# Nanobody variants against a toxin

Target, a toxin (possibly one domain of it): MNYFLHFLCYSNKKHYICNIKREASMKYSELHRKLRKAGCYPTNRVIAGHPEWYSPLTGKYFPTSHHEKQEVASGTLRKIYRDAGL

Starting nanobody, numbered sequentially along the chain: QVQLVESGGGSVQAGGSLRLSCAASGVTGSISGMGWFRQAPGKQREFVAAIRWDSGRTYYADSVKGRFTITRDNAKNTMYLQMDSLKPEDTAVYYCNALVYSDSVGISLYWGQGTQVTVSS

Predicted structure:
Amino acid sequence: MNYFLHFLCYSNKKHYICNIKREASMKYSELHRKLRKAGCYPTNRVIAGHPEWYSPLTGKYFPTSHHEKQEVASGTLRKIYRDAGL
Amino acid sequence: QVQLVESGGGSVQAGGSLRLSCAASGVTGSISGMGWFRQAPGKQREFVAAIRWDSGRTYYADSVKGRFTITRDNAKNTMYLQMDSLKPEDTAVYYCNALVYSDSVGISLYWGQGTQVTVSS
């Protein structure tokens, strides 16, 4: 999970430094690096048209993407974090 | 050398509770996460619960959500599994595992020897 900036908008302050934020985006290259650091690895199989990975911690298989420069959709990122045990 | 020792297994009646412990010793690097798997006779080993060591974030198999609670004590390198509302289908050998990081080898996976849990109807 990327860091989450919570912005505060105060009536007496410049609201504009508030991050709206939005969840920070993460590319598949960064996701794969975090997965490897957590002990996960690709199995070289395909699941639903995507590269399959495995988490030894949770015993779960889950799909990622070969498109390393694409951003991971937030719902996909949450599911992968849950399945991988991030 | 890393060793994992499970304890707390035993026999209980359905609806009862048990608390399993898994203590890690010989850790020279850092624990990345720990978890519980179980294996019933004639079945494949299946995931039960896991905890990521730094964040304390927990993960559960659907079959145990709401009944089992995994916790950790970082100071003791020990993980716990509180098992409530036990059912006969929870009968299995329960294994702990640990992912351990070290500079020399990266991530390594270790398993305990297992502890028997038996739930009678």

All structures and binding changes here are computed predictions, not laboratory measurements.

## Tyr59Trp

The binder is modified through Tyr59Trp, and its predicted affinity falls sharply. In the starting design, Tyr59 of CDR2 rests against target Gly85 and hydrogen-bonds to the backbone of target Leu86. Tryptophan is bulkier and lacks the hydroxyl, which may matter in this setting, but the variant cannot be placed reliably. The starting nanobody remains the working design.

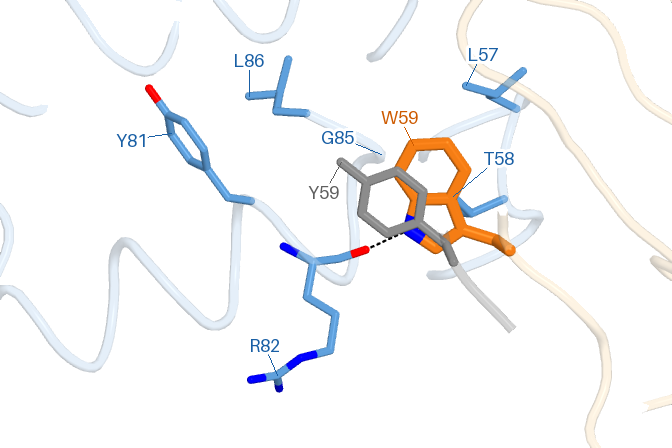
Tyr59Trp, with the old side chain in gray, the new one in orange, and target residues including Gly85 and Leu86 in blue. Here and below, any dashes link polar atoms that lie close in one sampled model; the description keeps to bonds found in a majority of the models.

## Tyr59Trp and Leu109His

Following Tyr59Trp and Leu109His, the complex is predicted to be less stable. Besides altering the contact with target Gly85 and Leu86, this variant puts a polar ring where Leu109 of CDR3 meets target Pro56. No dependable structure emerges to show what either new side chain does, and the pair is dropped.

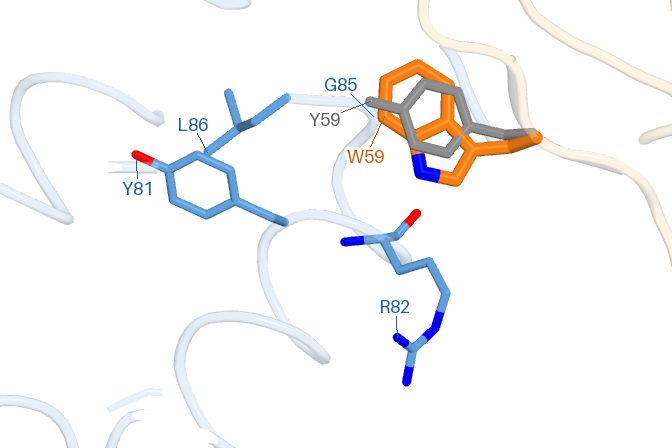
Tyr59Trp overlaid on the working design's pose, with target Tyr81, Arg82, Gly85 and Leu86.

## Leu99Ser

Note on Leu99Ser: predicted binding goes down steeply. Leu99 of CDR3 makes hydrophobic contact with target Pro56 and Leu57. The serine variant has no well-defined placement, suggesting that the interface, as it stands here, needs that contact. The working design is unchanged.

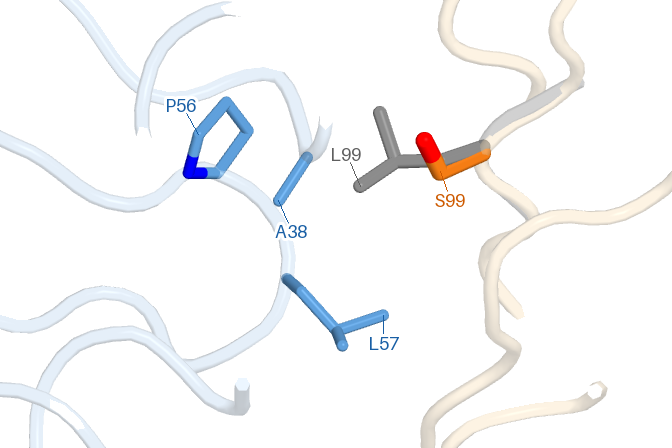
Leu99Ser overlaid on the working design's pose, with target Ala38, Pro56 and Leu57.

## Gly33Ser and Met34Lys

The Gly33Ser and Met34Lys variant's computed affinity decreases greatly. Both original CDR1 residues only graze target Leu57, so lost contacts explain little, and the new arrangement is uncertain. The methionine usually points into a nanobody's core, where a charged lysine could disturb the fold. Neither replacement is kept.

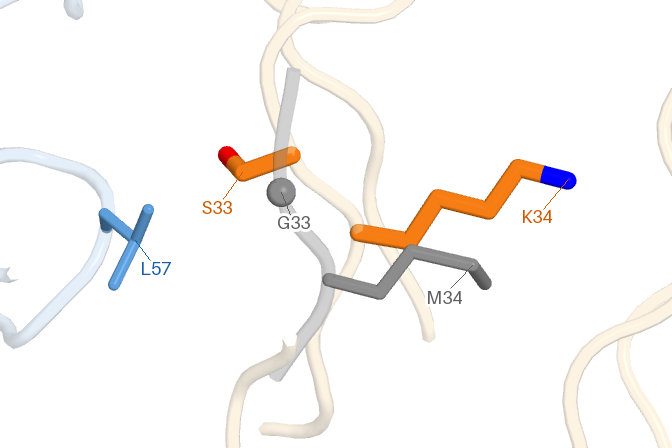
Gly33Ser and Met34Lys, with target Leu57.

## Tyr59Ile

It would seem that Tyr59Ile leaves predicted affinity much lower. Isoleucine's branched side chain offers neither a flat ring for target Gly85 nor a hydrogen bond for the target Leu86 backbone. That may be why the modelled binder finds no clear seat, and Tyr59 stays.

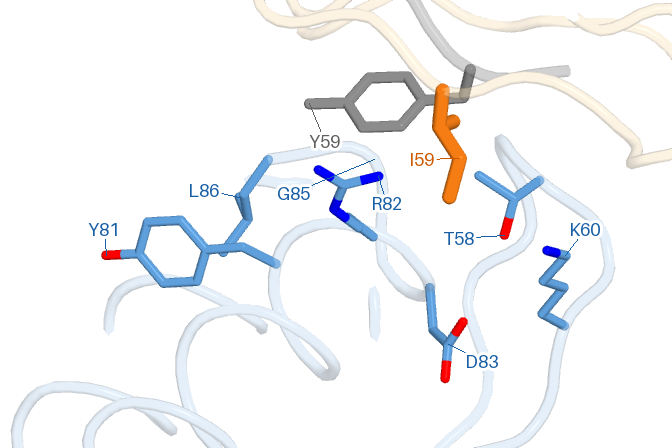
Tyr59Ile, with target residues including Thr58, Gly85 and Leu86.

## Gly33Trp and Arg52Ile

It is through Gly33Trp and Arg52Ile that the binder is modified, and its expected affinity falls a long way. Arg52 of CDR2 lies against target Ala38 and hydrogen-bonds to the target Gly85 backbone. An isoleucine side chain cannot make that bond, while tryptophan in CDR1 could crowd target Leu57. Either might account for the poorly defined complex, and both are discarded.

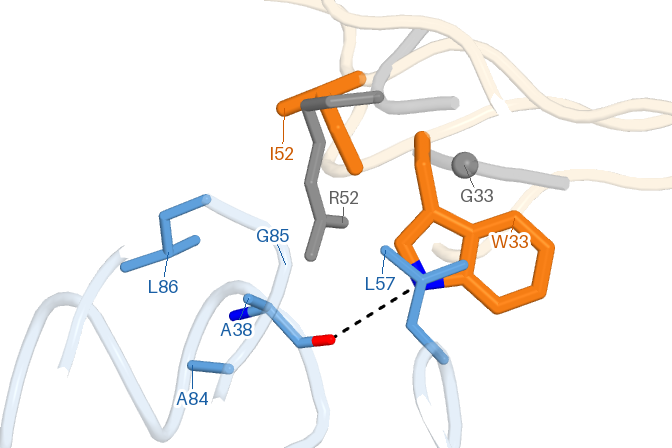
Arg52Ile and Gly33Trp, with target residues including Ala38, Leu57 and Gly85.

## Ile107Leu and Leu109Tyr

Following Ile107Leu and Leu109Tyr, the modelled complex is far less stable. In CDR3, Ile107 touches target Lys37 and Gly39, and Leu109 touches target Pro56. Moving one branch point and adding a large ring may spoil this fit, although the new contacts cannot be established. The working design stands.

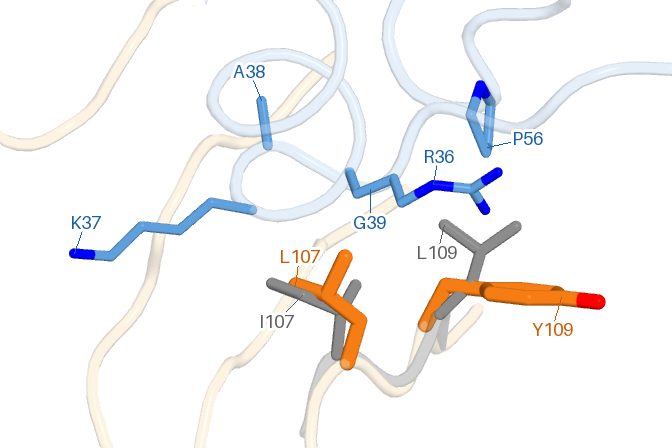
Ile107Leu and Leu109Tyr overlaid on the working design's pose, with target residues including Lys37, Gly39 and Pro56.

## Tyr101Trp and Leu109His

Note on Tyr101Trp and Leu109His: predicted binding goes up. Tyr101 of CDR3 has no consistent partner, whereas Trp101 lies against target Lys37, whose long side chain suits a broad aromatic face. His109 trades leucine's contact with target Pro56 for target Gly39 and Tyr41, and hydrogen-bonds to the Gly39 backbone.

The framework contacts shift too. Binder Phe37 leaves target Leu57, Thr58 and Gly59 for Pro56, while binder Phe47 picks up target Leu57 and Gly59. The gain cannot be assigned to one replacement, and both enter the working design.

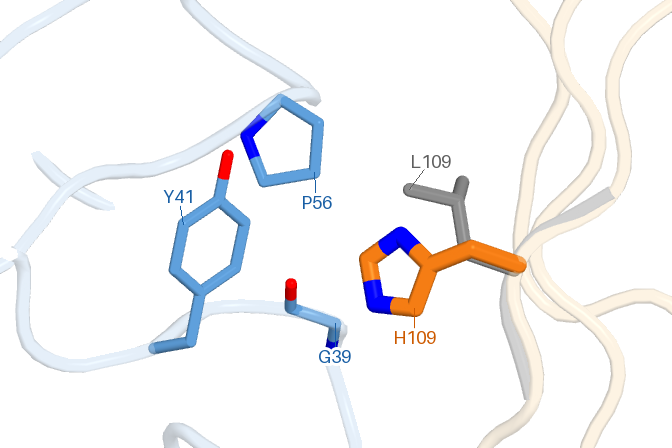
Leu109His, with the previous binder overlaid on the new pose beside target Gly39, Tyr41 and Pro56.

## Leu99Arg

The Leu99Arg variant's predicted affinity decreases sharply. Binder Leu99 still sits against target Pro56 and Leu57, a nonpolar patch that probably accommodates a long, charged side chain poorly. The arginine variant settles into no convincing orientation and is set aside.

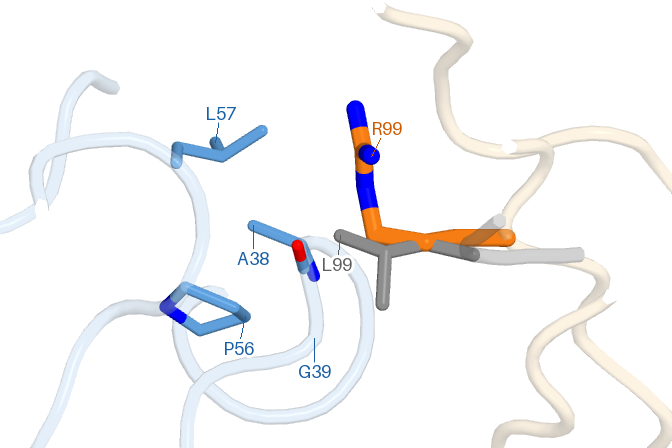
Leu99Arg, with target Ala38, Gly39, Pro56 and Leu57.

## Arg52Leu and Tyr59Ala

It would seem that Arg52Leu and Tyr59Ala leave computed affinity far lower. In the working design, both CDR2 residues touch target Leu57 and hydrogen-bond to the target Gly85 backbone, and Tyr59 also covers target Thr58 and Gly85. Shorter, nonpolar side chains would presumably give up those bonds and much of that surface. The variant's geometry is unresolved, and it is not retained.

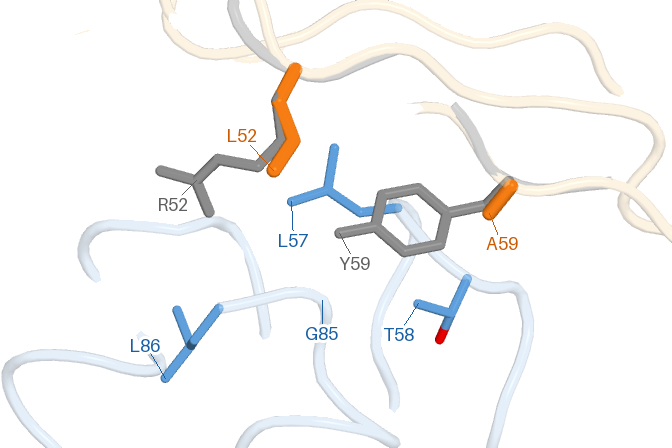
Arg52Leu and Tyr59Ala overlaid on the working design's pose, with target Leu57, Thr58, Gly85 and Leu86.

## Leu99Lys and Trp101Glu

The binder is modified through Leu99Lys and Trp101Glu, and its predicted affinity falls steeply. Lysine brings a charge to the position facing target Pro56 and Leu57, and glutamate removes the ring lying on target Lys37. Glutamate could in principle pair with Lys37, but no reliable structure supports this. Both CDR3 replacements are dropped.

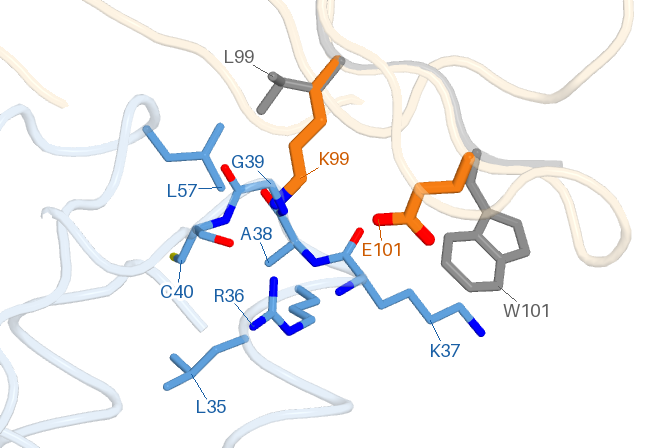
Leu99Lys and Trp101Glu overlaid on the working design's pose, with target residues including Lys37, Ala38 and Leu57.

## Ile107Ala

Following Ile107Ala, the complex is expected to be much less stable. Binder Ile107 now contacts target Arg36 and Gly39, where a helix gives way to a loop. Alanine's methyl group is probably too short to fill that space, and the binder's placement becomes uncertain. Ile107 stays.

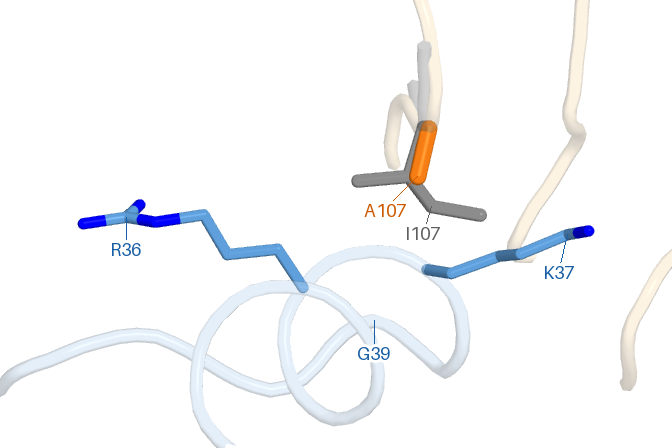
Ile107Ala overlaid on the working design's pose, with target Arg36, Lys37 and Gly39.

## Arg57Ser

Note on Arg57Ser: modelled binding goes down heavily. Arg57 of CDR2, which hydrogen-bonds to the target Leu86 backbone in the starting design, only brushes that residue in the working design. So light a contact does not explain the loss, and the serine variant gives no trustworthy structure to inspect. The arginine is kept.

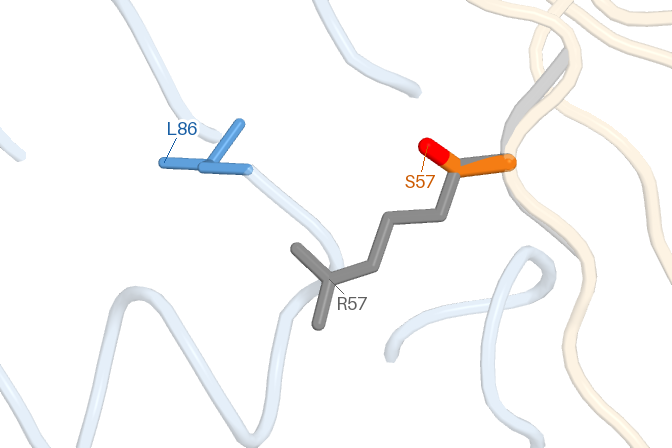
Arg57Ser overlaid on the working design's pose, with target Leu86.

## Arg52Val and Ile107Thr

The Arg52Val and Ile107Thr variant's predicted affinity decreases greatly. Valine cannot reproduce arginine's reach to target Leu57 and the Gly85 backbone, and threonine offers less nonpolar surface to target Arg36 and Gly39. CDR2 and CDR3 may thus be weakened together, though no clear binding mode emerges. The working design is unchanged.

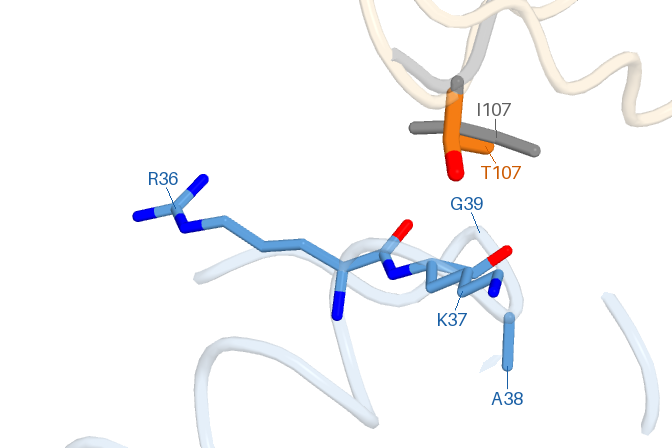
Ile107Thr overlaid on the working design's pose, with target Arg36, Lys37, Ala38 and Gly39.

## Ile51Val and Tyr59Trp

It would seem that Ile51Val and Tyr59Trp leave predicted affinity higher. Position 51 of CDR2 only skims target Leu57 with either side chain. Binder Trp59 keeps tyrosine's contacts with target Leu57, Thr58 and Gly85 but loses the hydrogen bond, so its broader ring may compensate.

Tyr59Trp alone fares badly in the starting design. The difference could come from Val51, from the interface as rearranged around the new CDR3 residues, or from both. The pair joins the working design.

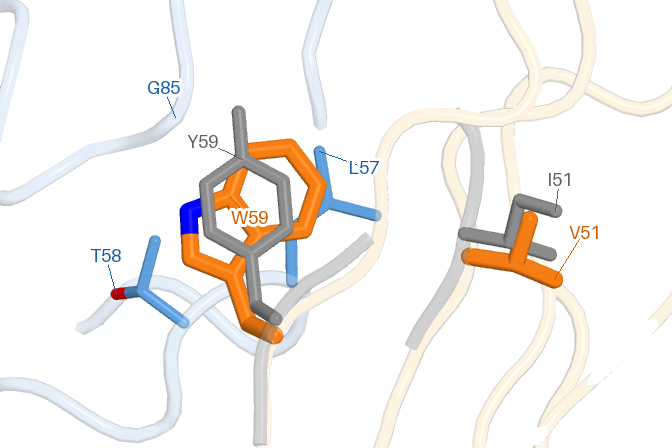
Tyr59Trp and Ile51Val, with target Leu57, Thr58 and Gly85.

## Trp59Tyr and Trp101Tyr

It is through Trp59Tyr and Trp101Tyr that the binder is modified, and its computed affinity falls sharply. The tyrosines meet the same partners as the tryptophans: target Leu57, Thr58 and Gly85 for position 59, and target Lys37 for position 101. Binder Ile107 even gains a contact with target Lys37. The partners therefore do not explain the loss, which may reflect the smaller ring area at one or both sites. Both tryptophans stay.

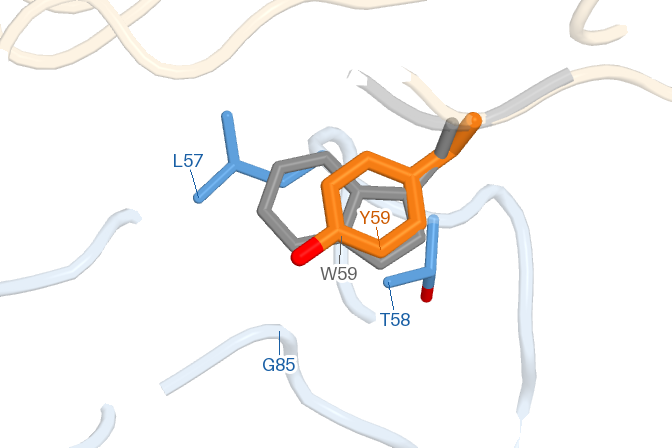
Trp59Tyr, with target Leu57, Thr58 and Gly85.

## Leu99Ser

Following Leu99Ser, the complex is predicted to be more stable. Where binder Leu99 presses on target Pro56 and Leu57, serine only grazes target Gly39 and Pro56. Elsewhere, Ser32 of CDR1 gains a hydrogen bond to the target Lys37 backbone and a contact with target Ala38. Binder Ile107 gains contact with target Arg36, while binder His109 loses its hydrogen bond to target Gly39.

The smaller residue may let CDR1 settle against the target helix. The same replacement is strongly unfavorable in the starting design, so it apparently depends on support from the intervening changes. Ser99 enters the working design.

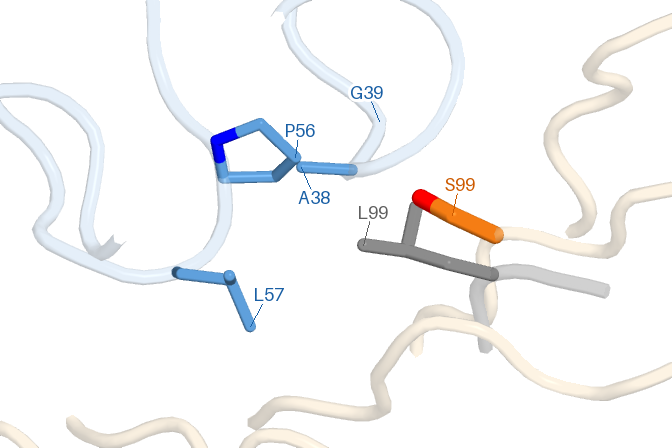
Leu99Ser, with target Ala38, Gly39, Pro56 and Leu57.

## His109Leu

Note on His109Leu: predicted binding goes down a long way. Even without its hydrogen bond, binder His109 lies against target Gly39 and Tyr41. A flat, polar ring plausibly suits this backbone and aromatic surface better than leucine, with which the complex is ill defined. The histidine is retained.

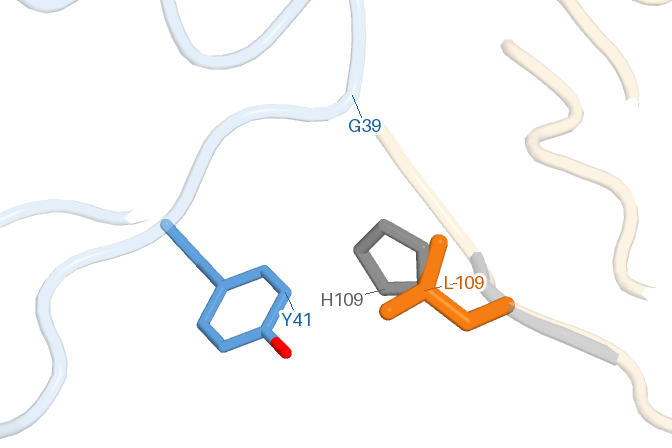
His109Leu overlaid on the working design's pose, with target Gly39 and Tyr41.

## Ser32Asp

The Ser32Asp variant's expected affinity decreases steeply. Binder Ser32 hydrogen-bonds to the target Lys37 backbone and touches target Ala38 at the end of a helix. Charged aspartate cannot donate a hydrogen bond as serine's hydroxyl can, and the backbone carbonyls there may repel it. No firm placement is available to check this, and Ser32 stays.

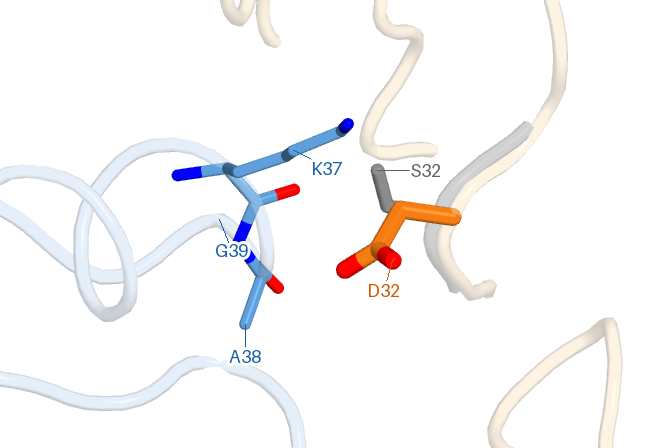
Ser32Asp overlaid on the working design's pose, with target Lys37, Ala38 and Gly39.

## The resulting design

The best design overall carries Ile51Val, Tyr59Trp, Leu99Ser, Tyr101Trp and Leu109His. It is predicted to bind far better than the starting nanobody, and its interface is modelled with confidence.

Its sequence: QVQLVESGGGSVQAGGSLRLSCAASGVTGSISGMGWFRQAPGKQREFVAAVRWDSGRTWYADSVKGRFTITRDNAKNTMYLQMDSLKPEDTAVYYCNASVWSDSVGISHYWGQGTQVTVSS

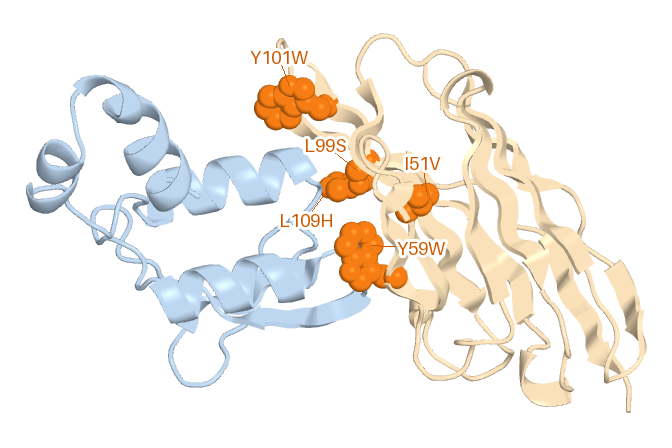
The whole final complex, with the target in pale blue, the binder in pale orange and the side chains that differ from the start as orange spheres.

## What this target wants from a binder

The predictions favor hydrophobic and aromatic cover for target Pro56 to Gly59, supplied by binder Phe37, Phe47, Ala50 and Trp59. Alongside it, they favor a long hydrogen-bond donor, binder Arg52, reaching the target Gly85 backbone. Binder Arg57 is also preferred over serine despite its slight contact.

Around target Arg36 to Tyr41, they favor a small hydroxyl side chain at binder position 32, a broad ring at 101, a branched hydrophobic residue at 107 and histidine at 109.

They disfavor long, positively charged residues at binder position 99, aspartate at 32, and shortening Ile107. Every variant that removes Arg52 or the ring at binder position 59 also fares poorly. Trp59 and Ser99 are favored only in the company of other changes, so a replacement that lowers predicted binding in one design can merit another look once the interface has shifted.